The target is a NAC domain-containing protein from Mesangiospermae, possibly a single domain of it: MAPVGLPPGFRFHPTDEELVNYYLKRKIHGLHIELDIIPEVDLYKCEPWDLAEKSFLPSRDPEWYFFGPRDRKYPNGFRTNRATRAGYWKSTGKDRRVMTQQHHGGGGAGGGARAIGMKKTLVYYRGRAPQGVRTDWVMHEYRLDDKDSEDTIAIQVCIITFIL

The starting design is a 73-residue minibinder: GYILKFNKDGTVDVVVLVPMSQPTEEDAPSPYGPHAPLRFLFNPPPSYSPKEIMKAIRKFVKWVKKQVKKNNQ

Folding the sequences together gives this model.
């Protein structure tokens, strides 16, 4: 008997910090994650409307979680091409820092908030740039702070949602 | 609604979301790091009685623990 979606009213609800500091970090380091909630998918080889069926935890909410490859080839050492066969993802604003909300034991002088990663928000456009038509598909893309390990980190975690 | 937070030692924290106008200055505890933060939100249907809410939560907790046990074989 295969598990199917969550019961009515329940949804997976990690914080941004939990996504980065637990799920993404463990995935990058090859560590075990106790519940297989977040599948690995190459999001740039899939159209957003095909992604719901690839989720391990489909829910009634149009919100799906995936690990995917990080785009590491940019014009200046980073790549920003986010094309799929039918369209492309385009950033909609400034990257936001993901902050930890608690002390790591004994380490910090003031114990203040510390950035642990970055969050980027994108909207999907159908067609070819720059003439694509904006859709209601949104991606939130989370990556670890890449200051120390930029060239070796190949994985990010993403939330795909359809705004009704 | 309710936040359910599954801990590595098998315990589950259930936090009732209270729509208060006066939250505490302390942020809610947010256990990050190596511990398993299996966090779920439950918004019960409006027709559920308190007894039905607790039954749904207990059933969900059993289901999650079963899935975790299968995944750890």
């Amino acid at each position: 008997m295969a598990p199917v979606g969550l019961p009515p009213g329940f949804r997976f609800h990690p914080t941004d910090e939990e996504l980065v500091n637990y799920y993404l970090k463990r995935k990058i380091h090859g560590l075990h994650i106790e519940l297989d909630i977040i599948p690995e998918v190459d999001l740039y080889k899939c159209e957003p409307w095909d992604l719901a069926e690839k989720s391990f935890l489909p829910s009634r909410d149009p919100e799906w979680y995936f690990f995917g490859p990080r785009d590491r080839k940019y014009p200046n050492g980073f790549r920003t091409n986010r094309a799929t066969r039918a369209g492309y993802w385009k950033s909609t604003g400034k990257d936001r820092r993901v902050m930890t909300q608690q002390h790591h034991g004994g380490g910090g002088a003031g114990g203040g908030a510390r950035a642990i990663g970055m969050k980027k928000t994108l909207v999907y456009y159908r067609g070819r740039a720059p003439q694509g038509v904006r859709t209601d598909w949104v991606m939130h893309e989370y990556r670890l702070d890449d200051k120390d390990s930029e060239d070796t980190i190949a994985i990010q975690v993403c939330i795909i949602t359809f705004i009704l | 609604g309710y936040i359910l937070k599954f801990n590595k030692d098998g315990t589950v924290d259930v936090v009732v979301l209270v729509p208060m106008s006066q939250p505490t200055e302390e942020d809610a505890p947010s256990p990050y790091g190596p511990h398993a933060p299996l966090r779920f939100l439950f918004n019960p249907p409006p027709s559920y009685s308190p007894k039905e809410i607790m039954k749904a939560i207990r059933k969900f907790v059993k289901w999650v623990k079963k899935q975790v046990k299968k995944n750890n074989q």

Every structure and every effect on binding described here is a computer prediction, not a measurement.

Step 1. The binder's loop residue Pro29 has no steady contact with the target, while its helix residue Ala56 rests on target Phe10. What happens with glutamate in place of Pro29 and arginine in place of Ala56?

Result: The variant is predicted to bind far worse and has no reliable placement on the target. Either mutation could be responsible. The starting sequence remains the working design.

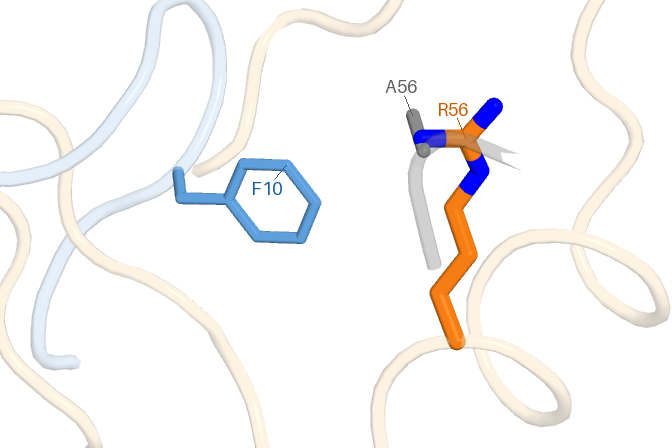
Arginine in place of Ala56, overlaid on the earlier pose near target Phe10, with the old side chain gray, the new one orange and the target's residues blue. In every panel, a dashed line is a polar contact in that particular model; the text follows the consensus of the predictions, so the two can differ.

Step 2. Further along the binder's helix, Trp63 lies against target Leu6. What follows from phenylalanine in place of Trp63, together with arginine in place of Ala56?

Result: The pair is expected to help, and both mutations enter the working design. Phe63 lies along target Val4, Gly5 and Pro7, while Arg56 only grazes target Phe10. The smaller ring may fit this loop more comfortably, though neither mutation can be credited alone.

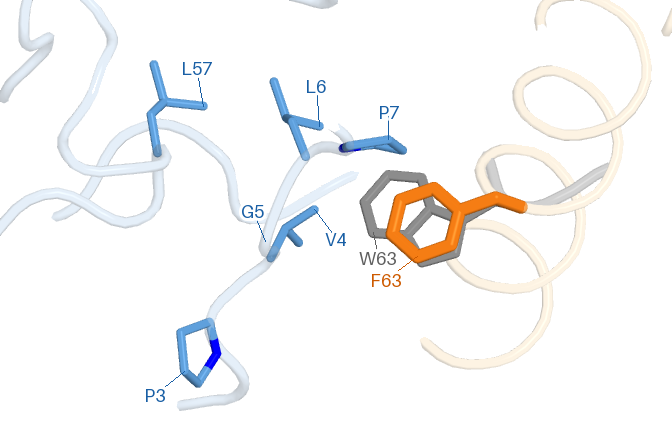
Phenylalanine in place of Trp63, with target Pro3 through Pro7 and Leu57.

Step 3. In the binder's third strand, Ala36 brushes target Glu18, and Phe42 covers target Gly9 and Phe10. How does the design fare with leucine in place of Ala36 and glutamate in place of Phe42?

Result: It ranks far lower. The binder shifts, with Leu36 meeting target Glu34 and Glu42 keeping only target Gly9. Some new packing appears, but binder Arg39 and Asn43 lose their backbone hydrogen bonds to target His13 and Gly9. The weakened strand pairing probably outweighs the gains.

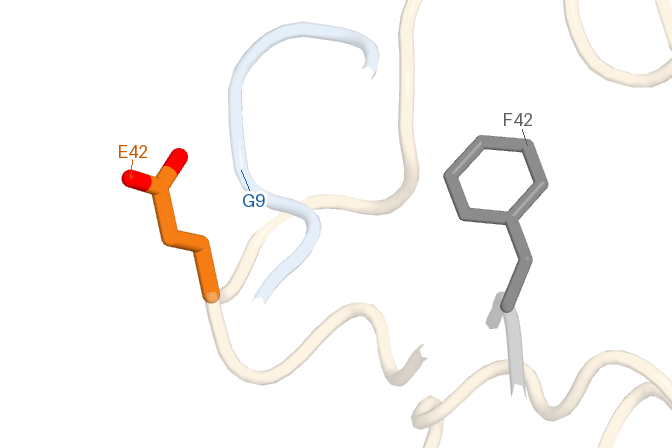
Glutamate in place of Phe42 near target Gly9, with the old binder overlaid on the new pose.

Step 4. Binder Leu41 pairs its backbone with target Arg11 and lies against Arg11 and His13, while binder Arg56 grazes target Phe10. What about phenylalanine in place of Leu41 and valine in place of Arg56?

Result: This is expected to be a weaker binder. Phe41 keeps the leucine's contacts and Val56 packs against target Phe10, so the contacts do not explain the decline.

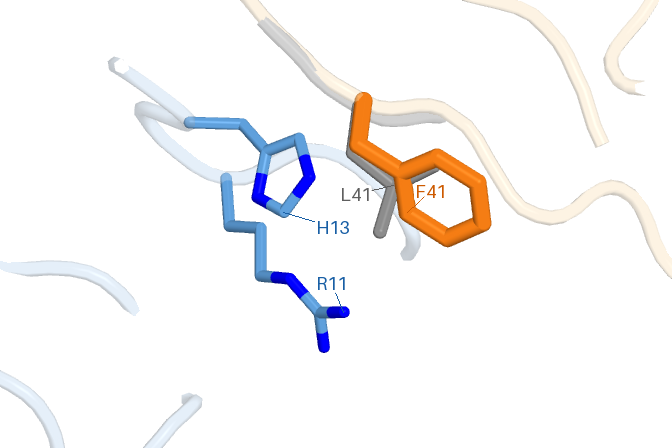
Phenylalanine in place of Leu41, beside target Arg11 and His13.

Step 5. In the working design, binder Pro29 lightly touches target Gln101 and Gln102. What does glutamate in place of Pro29 do on its own?

Result: It is predicted to diminish binding sharply, leaving no dependable pose. This mutation may therefore account for step 1. With so little direct contact, the proline's value could lie in its rigid ring shaping the binder's loop.

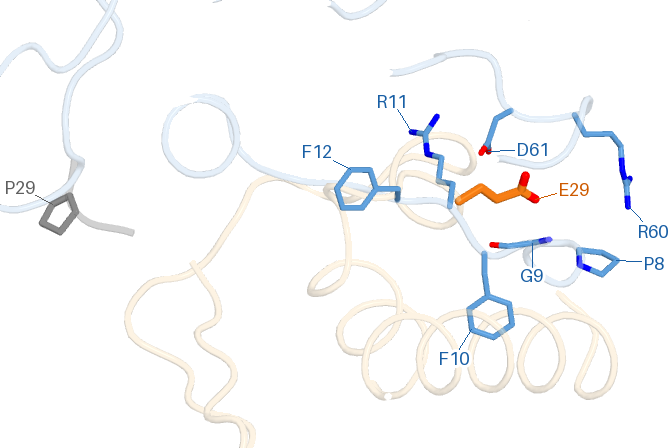
Glutamate in place of Pro29, overlaid on the earlier pose with target Pro8 through Phe12, Arg60 and Asp61.

Step 6. Ser21, in a binder loop, makes no lasting contact with the target. What is the effect of lysine in place of Ser21?

Result: Predicted binding is essentially unchanged, and the serine stays. The lysine finds no steady partner either, which probably explains why its charge matters so little.

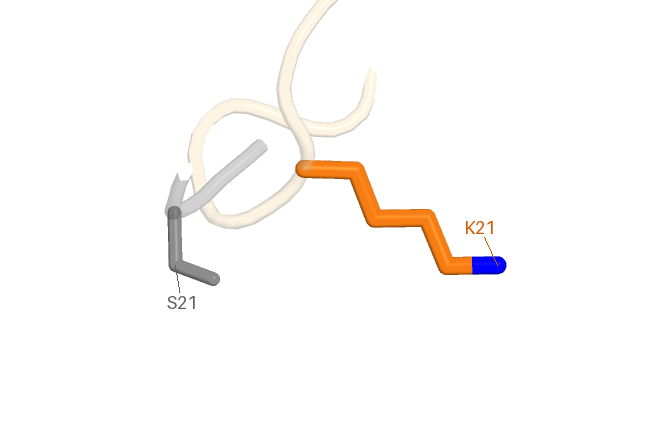
Lysine in place of Ser21, with the old binder overlaid on the new pose and no target residue near enough to draw.

Step 7. Binder Ala36 sits just within reach of target Glu18. How does isoleucine in place of Ala36 compare?

Result: It is expected to hurt badly, and the binder's position becomes uncertain. Together with the leucine variant in step 3, this suggests there is little room here for a bulky side chain.

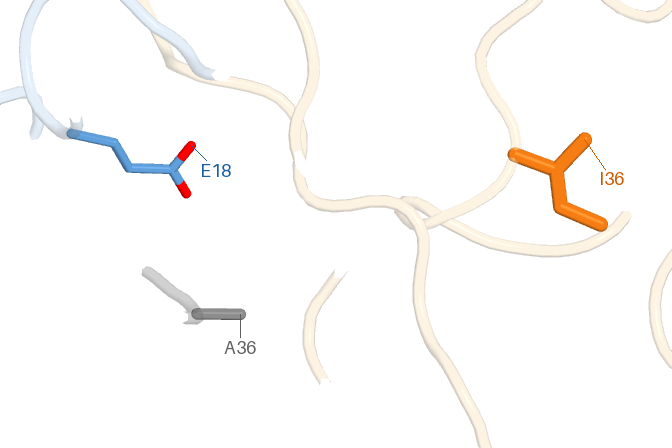
Isoleucine in place of Ala36, overlaid on the earlier pose near target Glu18.

Step 8. Phe40, in the binder's third strand, nestles among target Leu6, Arg11, Phe12 and Ile37. What comes of aspartate in place of Phe40?

Result: The design is predicted to bind far worse, with no convincing pose. The likely reason is that a short, charged side chain cannot fill this largely hydrophobic site and is costly to bury.

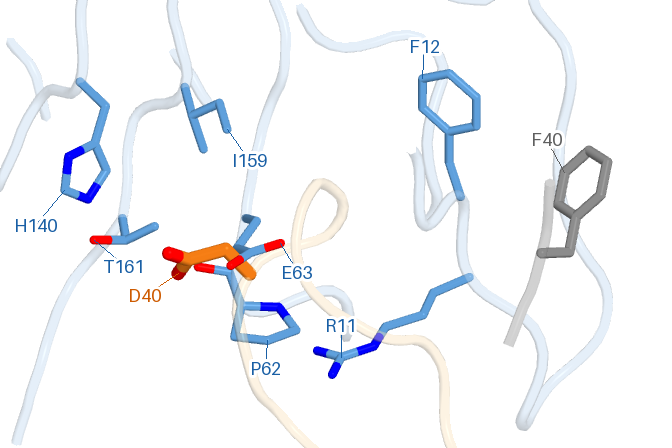
Aspartate in place of Phe40, overlaid on the earlier pose with target residues including Arg11 and Phe12.

Step 9. Binder Arg39 pairs its backbone with target His13, lies against His13, Thr15 and Glu18, and forms a salt bridge with Glu18. Binder Phe60, in the helix, contacts target Leu6, Pro7 and Phe10. What happens with glutamine in place of Arg39 and methionine in place of Phe60?

Result: The variant ranks far lower and cannot be placed with confidence. Glutamine cannot form the salt bridge, a plausible cause, but the methionine may contribute too.

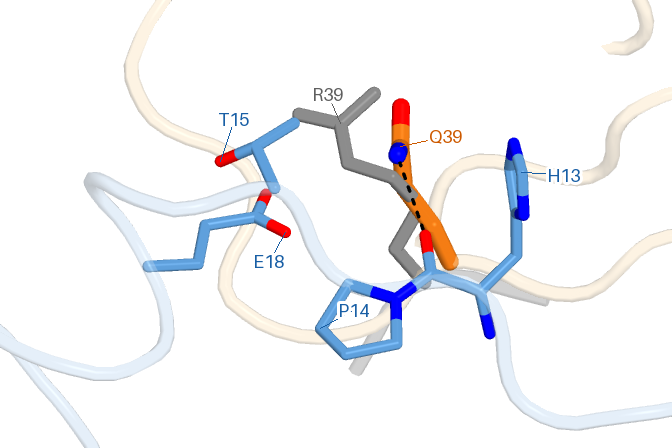
Glutamine in place of Arg39, with target His13, Pro14, Thr15 and Glu18.

Step 10. Binder Arg39 runs past target His13 and Thr15 to pair with Glu18. What does methionine in place of Arg39 do?

Result: Predicted binding falls steeply, again without a reliable pose. Methionine is long and flexible but, like glutamine, uncharged, which points to the positive charge as the important feature.

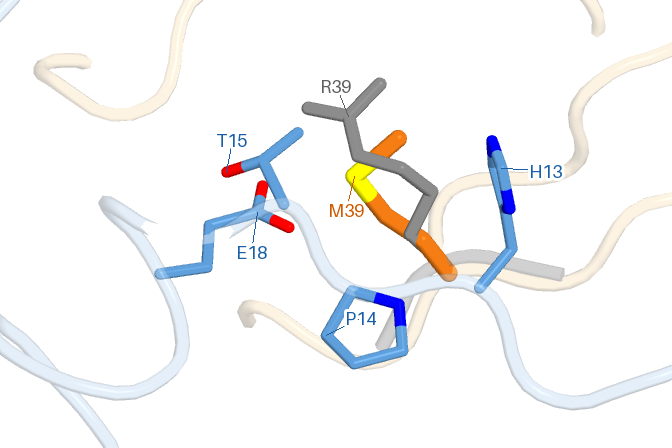
Methionine in place of Arg39, with target His13, Pro14, Thr15 and Glu18.

Step 11. The ring of binder Phe42 lies over target Gly9 and Phe10. How does the design respond to histidine in place of Phe42?

Result: It is expected to be a much weaker binder, with no well-defined placement. Histidine is aromatic but smaller and more polar. As with the glutamate in step 3, a loss of hydrophobic cover may be to blame.

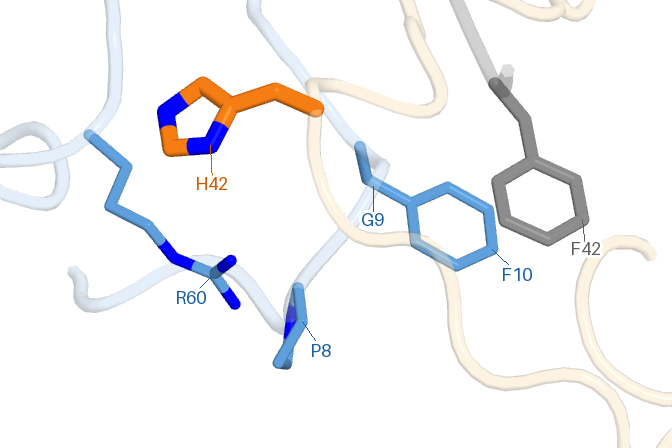
Histidine in place of Phe42, overlaid on the earlier pose with target Pro8, Gly9, Phe10 and Arg60.

Step 12. Pro37, in the binder's third strand, rests on target Tyr22 and hydrogen-bonds through its backbone to Tyr23. Asn71, in the binder's helix, touches target Glu34 and hydrogen-bonds to the backbone of Ile33 and Glu34. What about methionine in place of Pro37 and serine in place of Asn71?

Result: The pair is predicted to diminish binding greatly, and no trustworthy pose emerges. Methionine lacks proline's rigidity and serine may be too short for the asparagine's bonds, but their effects cannot be separated.

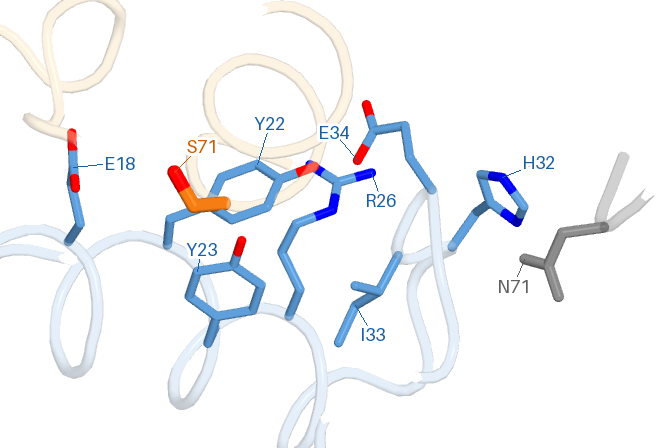
Serine in place of Asn71, overlaid on the earlier pose with target residues including His32, Ile33 and Glu34.

Step 13. Binder Phe60 sits against target Leu6, Pro7 and Phe10. Where does isoleucine in place of Phe60 rank?

Result: It ranks far lower. Ile60 keeps target Pro7 and Phe10 but no longer reaches Leu6, a modest change that does not by itself explain so large a drop.

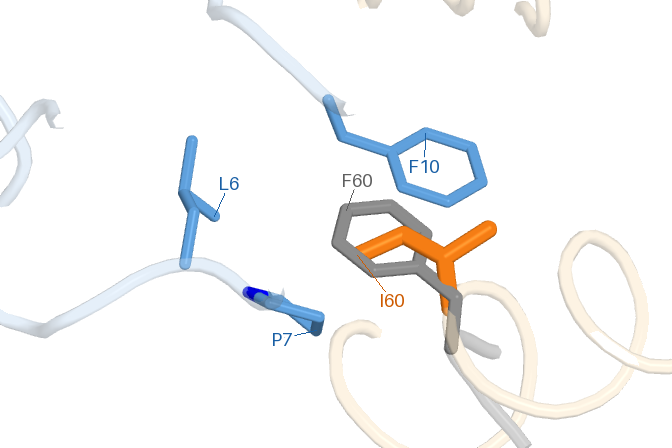
Isoleucine in place of Phe60, with target Leu6, Pro7 and Phe10.

Step 14. At the same site, against target Leu6, Pro7 and Phe10, what does aspartate in place of the binder's Phe60 do?

Result: It is predicted to boost binding greatly and joins the working design. Asp60 touches the same target residues as the isoleucine did, so local contacts do not account for the difference. The binder shifts, however: its Val14 gains target Phe10, its Val18 gains Glu34 and its Met20 gains Tyr22, while its Phe63 leaves Val4. The benefit probably comes from this new seating.

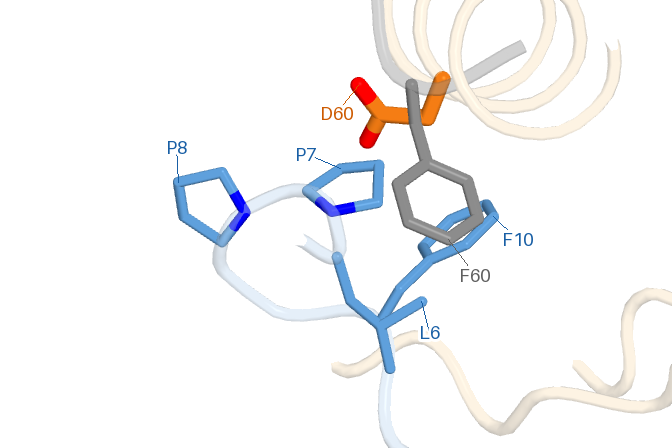
Aspartate in place of Phe60, with target Leu6, Pro7, Pro8 and Phe10.

Step 15. Val14, in the binder's second strand, now meets target Phe10, and its loop residue Met20 meets target Tyr22. What follows from glutamate in place of Val14 and alanine in place of Met20?

Result: The variant is predicted to bind far worse and has no settled pose. Each mutation takes a hydrophobic partner away from a target ring, so either could be the cause.

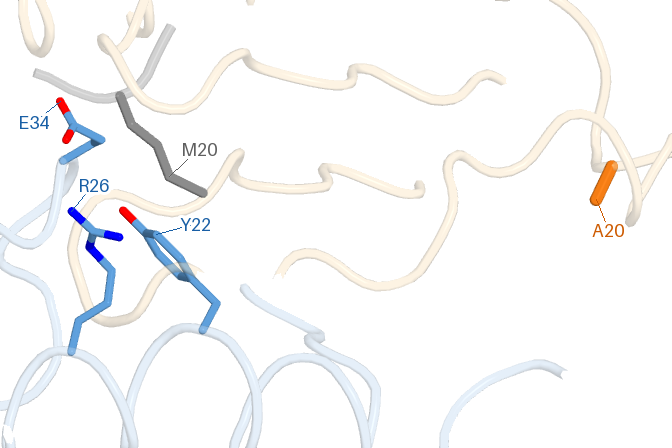
Alanine in place of Met20, overlaid on the earlier pose with target Tyr22, Arg26 and Glu34.

Step 16. Val68, late in the binder's helix, leans on target Glu34. What is the effect of lysine in place of Val68?

Result: It is expected to hurt. Despite its opposite charge, the lysine makes no steady contact with Glu34 or any other target residue. Binder Asn71 also loses its hydrogen bonds to the backbone of target Ile33 and Glu34, and binder Asn72 loses its bond to target His32. The compact valine probably holds this end of the helix in position.

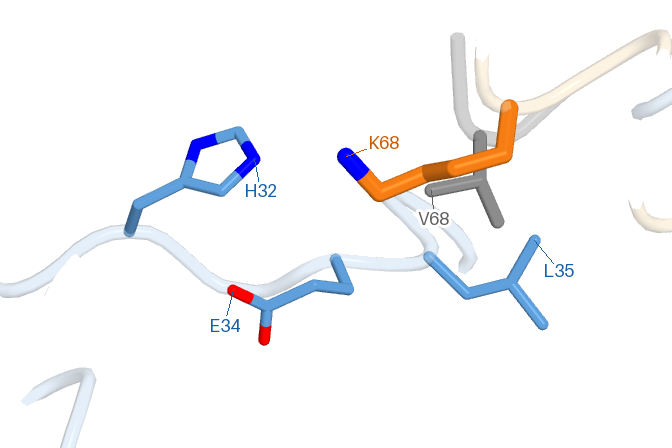
Lysine in place of Val68, with target His32, Glu34 and Leu35.

Step 17. Val18, in the binder's second strand, contacts target Glu34, and its loop residue Asn43 skims target Gly9. What happens with isoleucine in place of Val18 and proline in place of Asn43?

Result: The design ranks far lower, with no credible placement. Isoleucine may crowd its site, or proline may distort the backbone just past the paired strand.

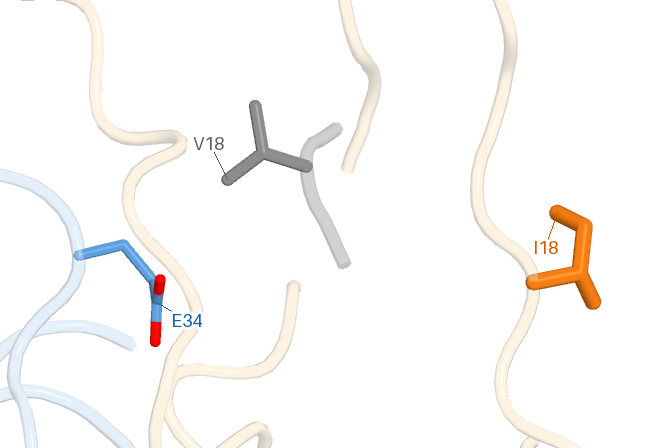
Isoleucine in place of Val18, overlaid on the earlier pose near target Glu34.

The best design overall is the one from step 14, carrying Arg56, Asp60 and Phe63. It is predicted to bind far better than the start, with a confidently modelled interface.

Its sequence is: GYILKFNKDGTVDVVVLVPMSQPTEEDAPSPYGPHAPLRFLFNPPPSYSPKEIMKRIRKDVKFVKKQVKKNNQ

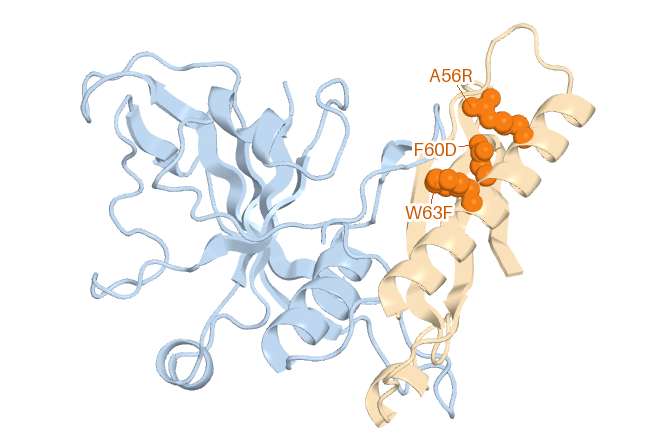
The whole final complex, with the target pale blue, the binder pale orange and the side chains that differ from the start as orange spheres.

For this target, the predictions favor a binder strand that pairs with the backbone of target Arg11 and His13, here through binder Leu41 and Arg39. On that strand, they favor a positive charge at position 39 for target Glu18, hydrophobic rings at 40 and 42 for the patch around target Phe10 and Phe12, and a small residue at 36.

In the binder's helix, they favor aspartate at 60, apparently for the pose it allows, and the combination of Arg56 and Phe63. In the final model, Arg56 hydrogen-bonds to the backbone of target Pro8, and Phe63 covers target Gly5 through Pro7. Binder Val68 appears to support the hydrogen bonds from Asn71 and Asn72 to the target's His32 to Glu34 loop. Binder Val14, Val18, Met20 and Pro37 add packing, though none was changed alone.

The predictions argue against neutral residues at binder position 39, polar ones at 40 or 42, bulk at 36, isoleucine at 60, lysine at 68 and glutamate in place of Pro29, even though that proline has little contact with the target.